# Designing a minibinder against an enhanced intracellular survival protein

The target is an enhanced intracellular survival protein domain-containing protein from a Chloroflexota bacterium, possibly just one domain of it.

Target sequence: MSGAGGRHARIEVQDQGGGLFRVRIATGGEHTVRASPVVLSRVARPGELPAGTVERAFVFLLEREPPGSILRSFALEDIARYFPEFWTEMTTS

Starting binder: QENYILSDEEFEELAKFVKDLTKENLSPSQRKELEKELRNMSLEDWKKIIFKKLPKLKDKFEKQTAGLSESGKKDIGIQYRFALSGYLRSQ

Predicted starting complex, target first:
């Protein structure tokens, strides 16, 4: 991985239906995220697809933790337990 | 495999333990230096450093993870990291 040019790690999110999302980070690591429609609607931007919302949540996480310290499987709202600013940051940015 | 997510109550207890232990053992300047040092390391390196600096945290981790699979221990370790990171960021 080159450090030149300010590139961000790529985050791929696949909506698997039923509130399940598979998230793959380009530097390795695969995660399963559970996000109910209620939780998604709480933090979604206007017109944002659920996969896009989950992607933004991973941007938030990677700003704070390296990829290897993100849980393998978790509920989207669990992020706020660990990072209380999650709700505010996802809704104001 | 196994998914070991602490309950809200369990995580809050851990966070308080980590906060109290860190305040007892590290000065404010040491906490700031630690926050910077920890940002980009692997979980295993994080554990080596933190458990050396805070041996009582190691004791708690070993008790709490006794009998868990390696993936379960990793899940718990990540949450220990979250608790410390959360406290250090709040400083």

All structures and outcomes here are computed predictions, and none comes from an assay.

## Candidate 1

Problem: Do Q1S, N3T, S71E and K74R make the starting binder bind the target better?

Solution: Yes, predicted binding goes up, and this candidate becomes the running best. In the binder's opening loop, T3 keeps the packing of N3 against target S73, adds a hydrogen bond to that residue's backbone and reaches target L71. S1, like Q1, only grazes target R72.

In binder helix 5, E71 turns a glancing contact with target R72 into a salt bridge, and R74 hydrogen-bonds to the backbone of target G68, which K74 only brushed. The added polar contacts plausibly help, but no single mutation can take the credit.

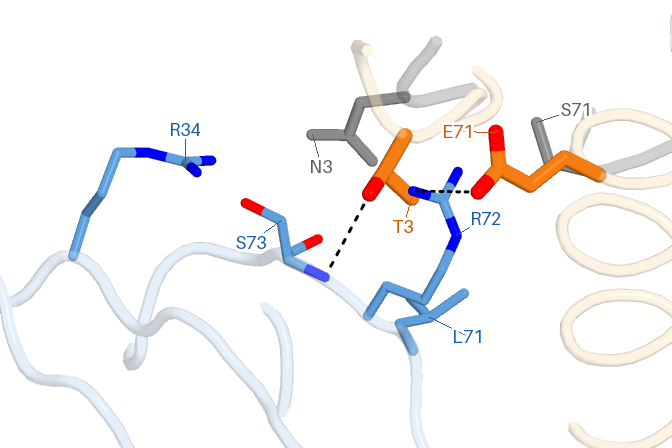
N3T and S71E near target L71, R72 and S73, with old side chains gray, new ones orange and target residues blue. Dashes in these pictures mark polar contacts in a single prediction; only those that persist from model to model count as bonds in the text.

## Candidate 2

Problem: Would F11H in helix 1 and R39K in helix 2 hurt how the running best sticks to the target?

Solution: No, they are predicted to help, and both are carried forward. H11 lies against target R81 and Y82 as F11 did, offering a smaller, more polar ring. K39 hydrogen-bonds to the backbone of target E63, whereas R39 had no lasting contact.

Helix 5 also changes partners. Binder F82 trades target L61 for L71's former place among its contacts, while binder A83 and S85 pick up target Y82 and F83, respectively. Binder R89 loses a salt bridge to target E65. The gain may come from either mutation or from this repacking.

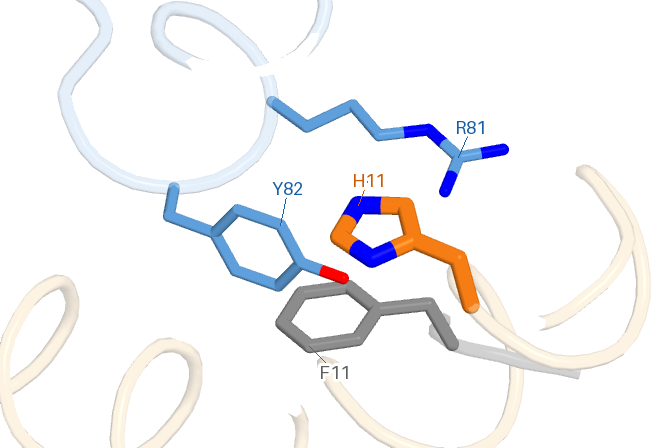
F11H beside target R81 and Y82.

## Candidate 3

Problem: Following I5F, L6N, R81Y and R89M, how does the binder compare with the running best?

Solution: It is predicted to bind far worse, with no reliable placement on the target. In the running best, loop residue I5 makes only light contacts, and the backbone of L6 hydrogen-bonds to target R81. On helix 5, binder R81 forms a salt bridge with target E65, rests against target P66 and hydrogen-bonds to target S69. Tyrosine cannot supply that charge, making R81Y a likely contributor. R89M removes a positive charge near target R64, but any benefit is hidden in this combination.

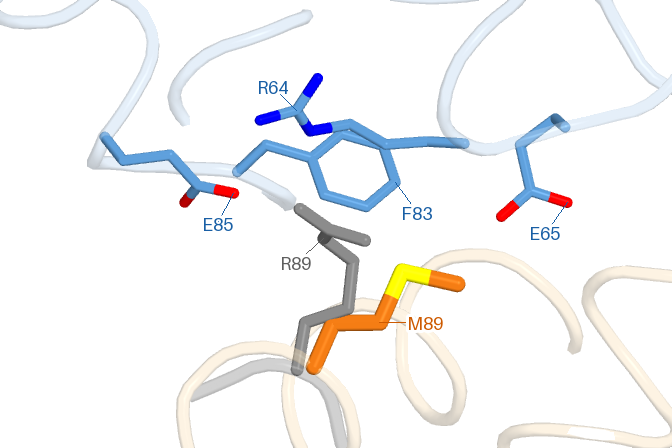
R89M, laid onto the earlier design's pose, near target R64, E65, F83 and E85.

## Candidate 4

Problem: Is the S1A and G86A variant worth synthesizing if the goal is tighter binding?

Solution: No, it is predicted to bind much worse. The backbone of S1, which hydrogen-bonds to target R72 in the running best, loses that bond as alanine. G86 on helix 5 sits just beside target Y82 and F83. With alanine there, binder H11 and R89 gain hydrogen bonds to target Y82, but the packing that binder F82, A83 and S85 acquired in candidate 2 disappears. Even a methyl group may keep this helix from settling, though S1A could share the blame.

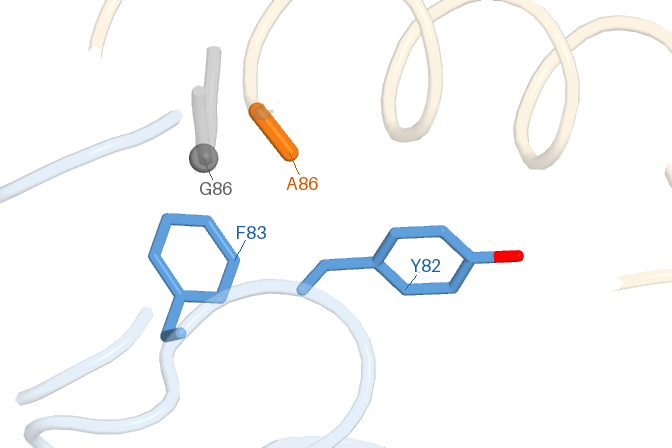
G86A beside target Y82 and F83.

## Candidate 5

Problem: True or false: relative to the running best, S1E, T3D, M41V and R74Y would favor binding.

Solution: False; they are predicted to disfavor it strongly. E1 loses the bond to target R72. D3 gives up target L71 and R72 for S73 and a salt bridge with R34, but sits near the like charge of target D78. Loop residue V41 loses a faint contact with target P66, while Y74 keeps the bond to target G68 and leans on target R72.

Binder I5 and D75 gain contacts, but binder R81 loses its salt bridge to target E65 and its packing on P66, and binder F82 leaves target L61. The new contacts apparently cannot repay these losses on helix 5.

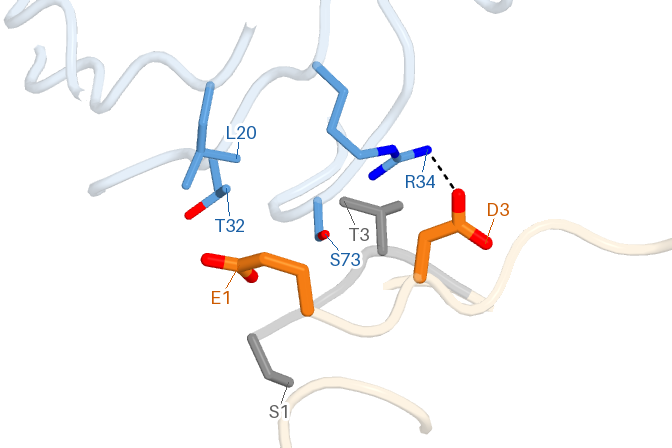
T3D and S1E near target T32, R34 and S73, with the old binder laid onto the new pose.

## Candidate 6

Problem: Does R74N alone make the binder bind better?

Solution: No, predicted binding falls sharply. The shorter asparagine on helix 5 loses arginine's hydrogen bond to the backbone of target G68, while binder R89 gains one to the backbone of target R64. The mutation is clearly responsible, but one lost bond may not explain so large a drop.

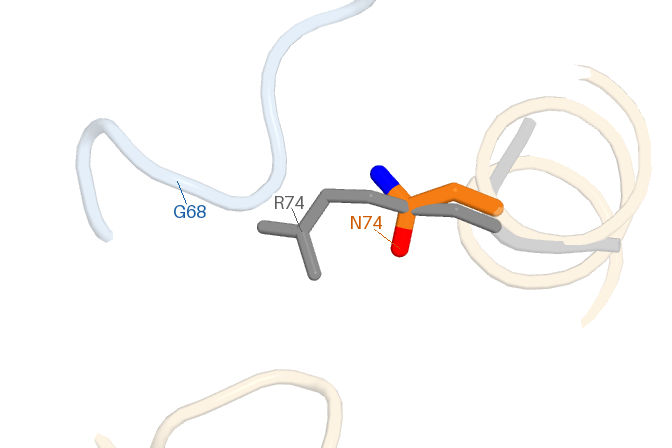
R74N near target G68.

## Candidate 7

Problem: Would F82N hurt how the binder sticks to the target?

Solution: Yes, it is predicted to hurt badly, leaving no dependable bound arrangement. Binder F82 extends from helix 5 to target L61, E65, S69, Y82 and F83. A small polar amide probably cannot fill this partly hydrophobic pocket, which suggests that the position anchors the interface.

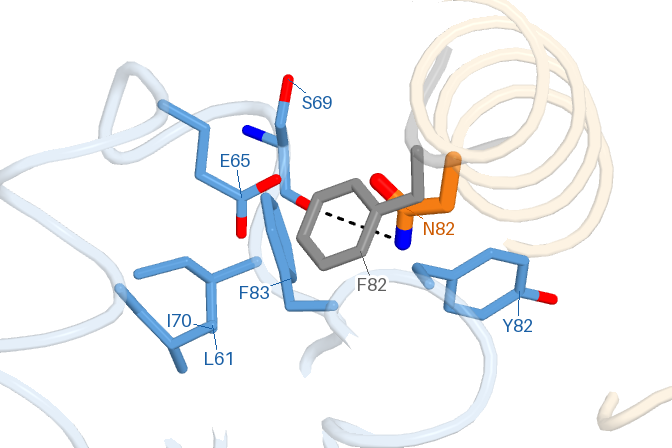
F82N among target L61, E65, S69, I70, Y82 and F83.

## Candidate 8

Problem: Following L6D and R89I, how does the binder compare with the running best?

Solution: Its predicted binding is far weaker. On helix 5, I89 keeps the packing against target R64 and F83 without arginine's repulsive charge. In the opening loop, however, D6 loses the backbone hydrogen bond to target R81, although binder H11 gains a bond to that residue. Aspartate has the same backbone groups as leucine, so the loss suggests a shifted loop. Neither mutation is tested alone.

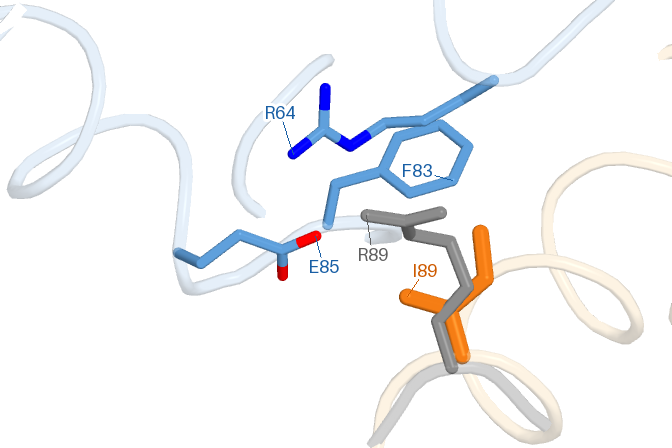
R89I near target R64, F83 and E85.

## Candidate 9

Problem: Is a variant with E2R, L43A, R81V and S85L worth making for tighter binding?

Solution: No, it is expected to bind much worse, and no convincing complex emerges. Binder E2 in the opening loop and L43 in helix 3 have only marginal contacts. Binder R81 and S85, however, both engage target E65, through a salt bridge and a hydrogen bond. Valine and leucine can provide neither, so the damage plausibly comes from stripping this carboxylate of its partners.

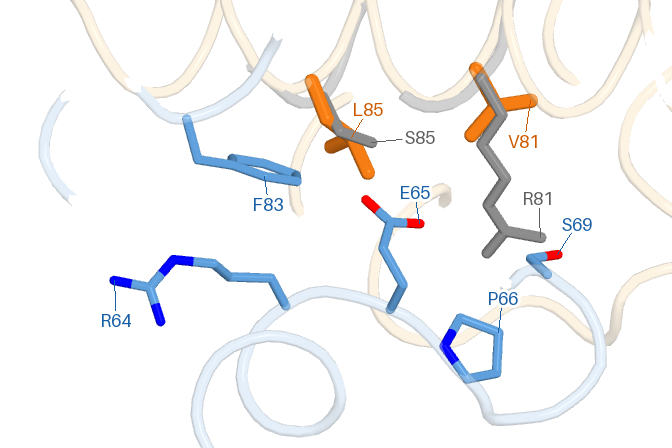
R81V and S85L, laid onto the earlier design's pose, near target E65, P66, S69 and F83.

## Candidate 10

Problem: True or false: H11Q with N40I would improve binding over the running best.

Solution: False; the prediction is a large loss. Q11 still touches target Y82 and adds a hydrogen bond to it, but no longer lies against target R81. Binder L6 also loses its backbone bond to that arginine. Loop position 40 has no steady contact before or after. A flat ring at 11 may support target R81 better than a flexible amide, though an indirect effect of N40I remains possible.

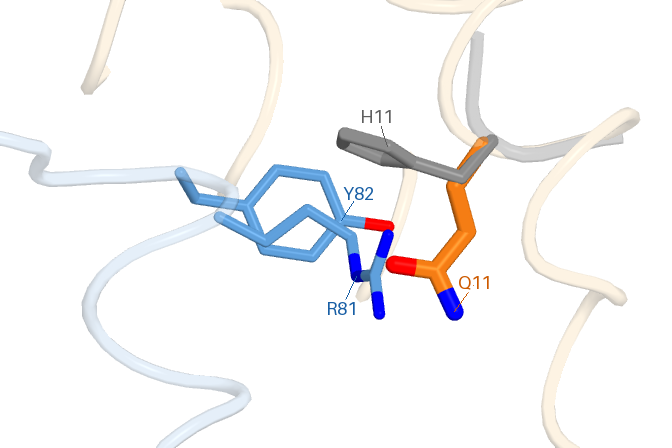
H11Q beside target R81 and Y82.

## Candidate 11

Problem: Do I78M and F82Y, both on helix 5, strengthen binding?

Solution: No, predicted binding is far worse, and the binder cannot be placed with confidence. I78 normally nestles against target S69 and L71, and methionine replaces its branched shape with a flexible chain. Tyrosine keeps the ring at binder position 82 but adds a hydroxyl that may lack a partner in the pocket. Either mutation could be at fault.

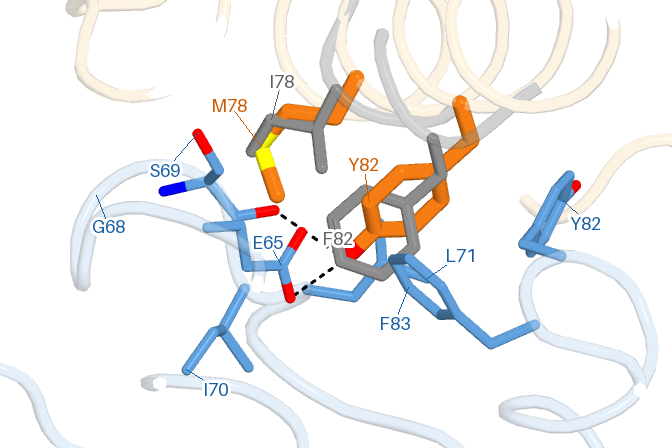
F82Y and I78M near target E65, S69, I70, L71, Y82 and F83.

## Candidate 12

Problem: Would H11Q with G86E weaken the binder's hold on the target?

Solution: Yes, severely, according to the prediction, which finds no trustworthy binding mode. H11Q again removes the ring beside target R81 and Y82, and G86E puts a long, charged side chain next to target Y82 and F83. Both positions have changed in earlier losing candidates, so both are suspects.

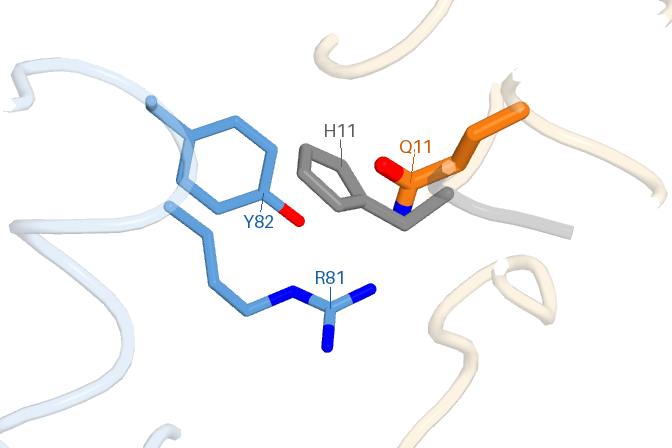
H11Q near target R81 and Y82.

## Candidate 13

Problem: Following F82W, how does the binder compare with the running best?

Solution: It is predicted to bind far better and becomes the new running best. W82 keeps phenylalanine's packing against target L61, E65, Y82 and F83, extends to I70 and L71, and hydrogen-bonds to the backbone of target S69. Binder S7 also gains a backbone bond to target R81.

This single mutation earns the credit. The larger indole probably fills the pocket more completely while offering a well-placed NH donor. Asparagine lacks that bulk, and tyrosine carries its donor in a different place.

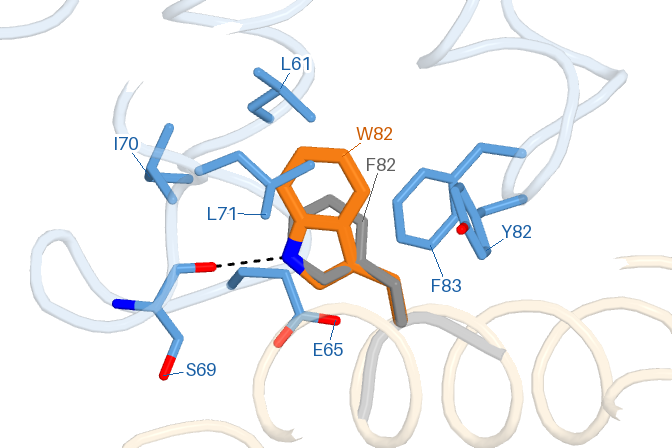
F82W among target L61, E65, S69, I70, L71, Y82 and F83.

## Candidate 14

Problem: Are E2T, T3F, I5V and G86F worth building into the running best for tighter binding?

Solution: No, predicted binding drops steeply. T2 loses a faint contact with target R72, F3 touches target S73 but loses threonine's hydrogen bond, and V5 brushes less of the target than I5 did. F86 rests on target Y82 and P84, and binder H11 and R89 gain bonds to target Y82.

Meanwhile, binder L6 and S7 lose their backbone bonds to target R81, and binder K39 loses its bond to target E63. The altered loop, the bulk at 86, or both may displace the binder.

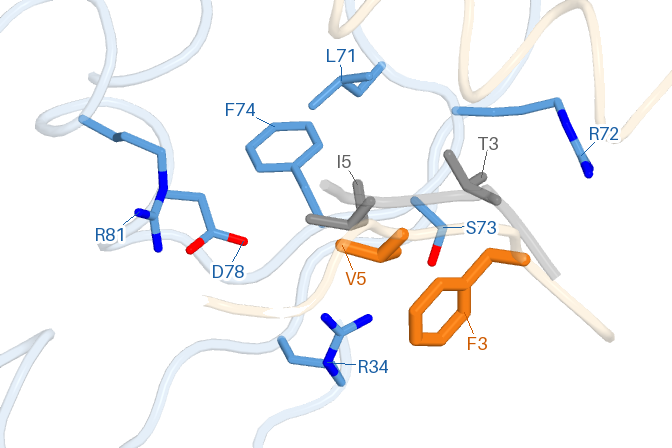
T3F and I5V near target L71, R72, S73, D78 and R81.

## Candidate 15

Problem: True or false: relative to the running best, E2Q and R74L would favor binding.

Solution: False; predicted binding is about the same, and the mutations are not kept. Q2 grazes target R72 just as E2 did. L74 loses the hydrogen bond to target G68, and binder S7 loses its bond to target R81.

R74N loses the same G68 bond with a large penalty, so that bond alone cannot explain both results. Leucine may support helix 5 better than asparagine, or W82 may make the interface more forgiving.

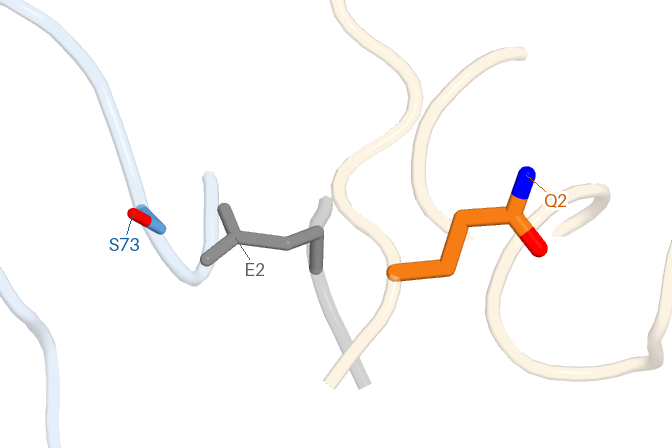
E2Q near target S73.

## Candidate 16

Problem: Do K39R, E71Q, I78L and R81Q make the binder bind better?

Solution: No, it is predicted to bind much worse, with no credible docked structure. K39R reverses the mutation that brought a bond to target E63, and E71Q neutralizes a residue that now only skims target R72. I78L reshapes a side chain fitted against target S69, I70 and L71, while R81Q removes the charge paired with target E65. That last loss is a plausible cause, but it is not isolated.

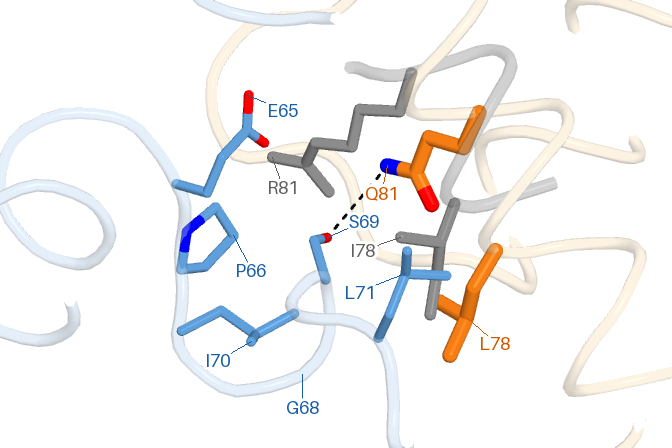
I78L and R81Q near target E65, P66, S69, I70 and L71.

## What the target wants from a binder

The overall best is candidate 13, carrying Q1S, N3T, F11H, R39K, S71E, K74R and F82W. It has a confidently modelled interface and is predicted to bind far better than the start.

Final binder: SETYILSDEEHEELAKFVKDLTKENLSPSQRKELEKELKNMSLEDWKKIIFKKLPKLKDKFEKQTAGLSEEGKRDIGIQYRWALSGYLRSQ

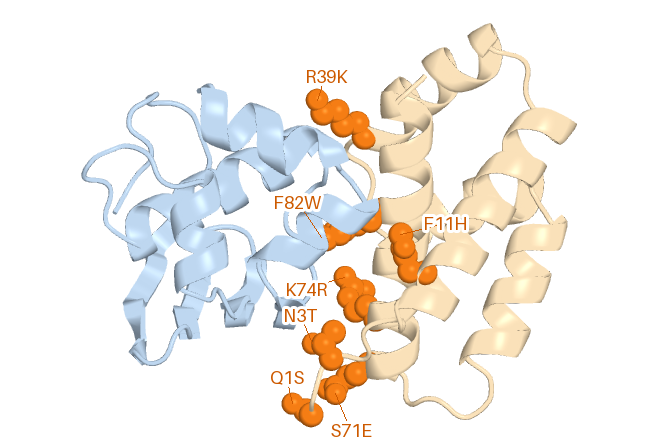
The whole final complex, with the target pale blue, the binder pale orange and side chains that differ from the start shown as orange spheres.

The predictions favor an interface built around binder helix 5. The clearest preference is for tryptophan at 82, filling the pocket between target L61, I70, L71, Y82 and F83 and bonding to the S69 backbone. Around it, they favor binder R81 and S85 as polar partners for target E65, branched I78 against the target's 69–71 loop, and tiny G86 beside target Y82 and F83. These supporting preferences are less certain, since they come from combined mutations.

At the edges, the favored design sets a ring at binder position 11 against target R81 and Y82, and pairs binder D8 and D75 with target R81 and R72, respectively. Binder S1, T3, L6 and K39 add hydrogen bonds involving backbone atoms. Position 74 accepts arginine and, alongside W82, apparently leucine.

The predictions argue against a small polar residue at binder position 82, asparagine at 74, an uncharged residue at 81, added bulk at 86, and mutations that pull the opening loop away from target R81.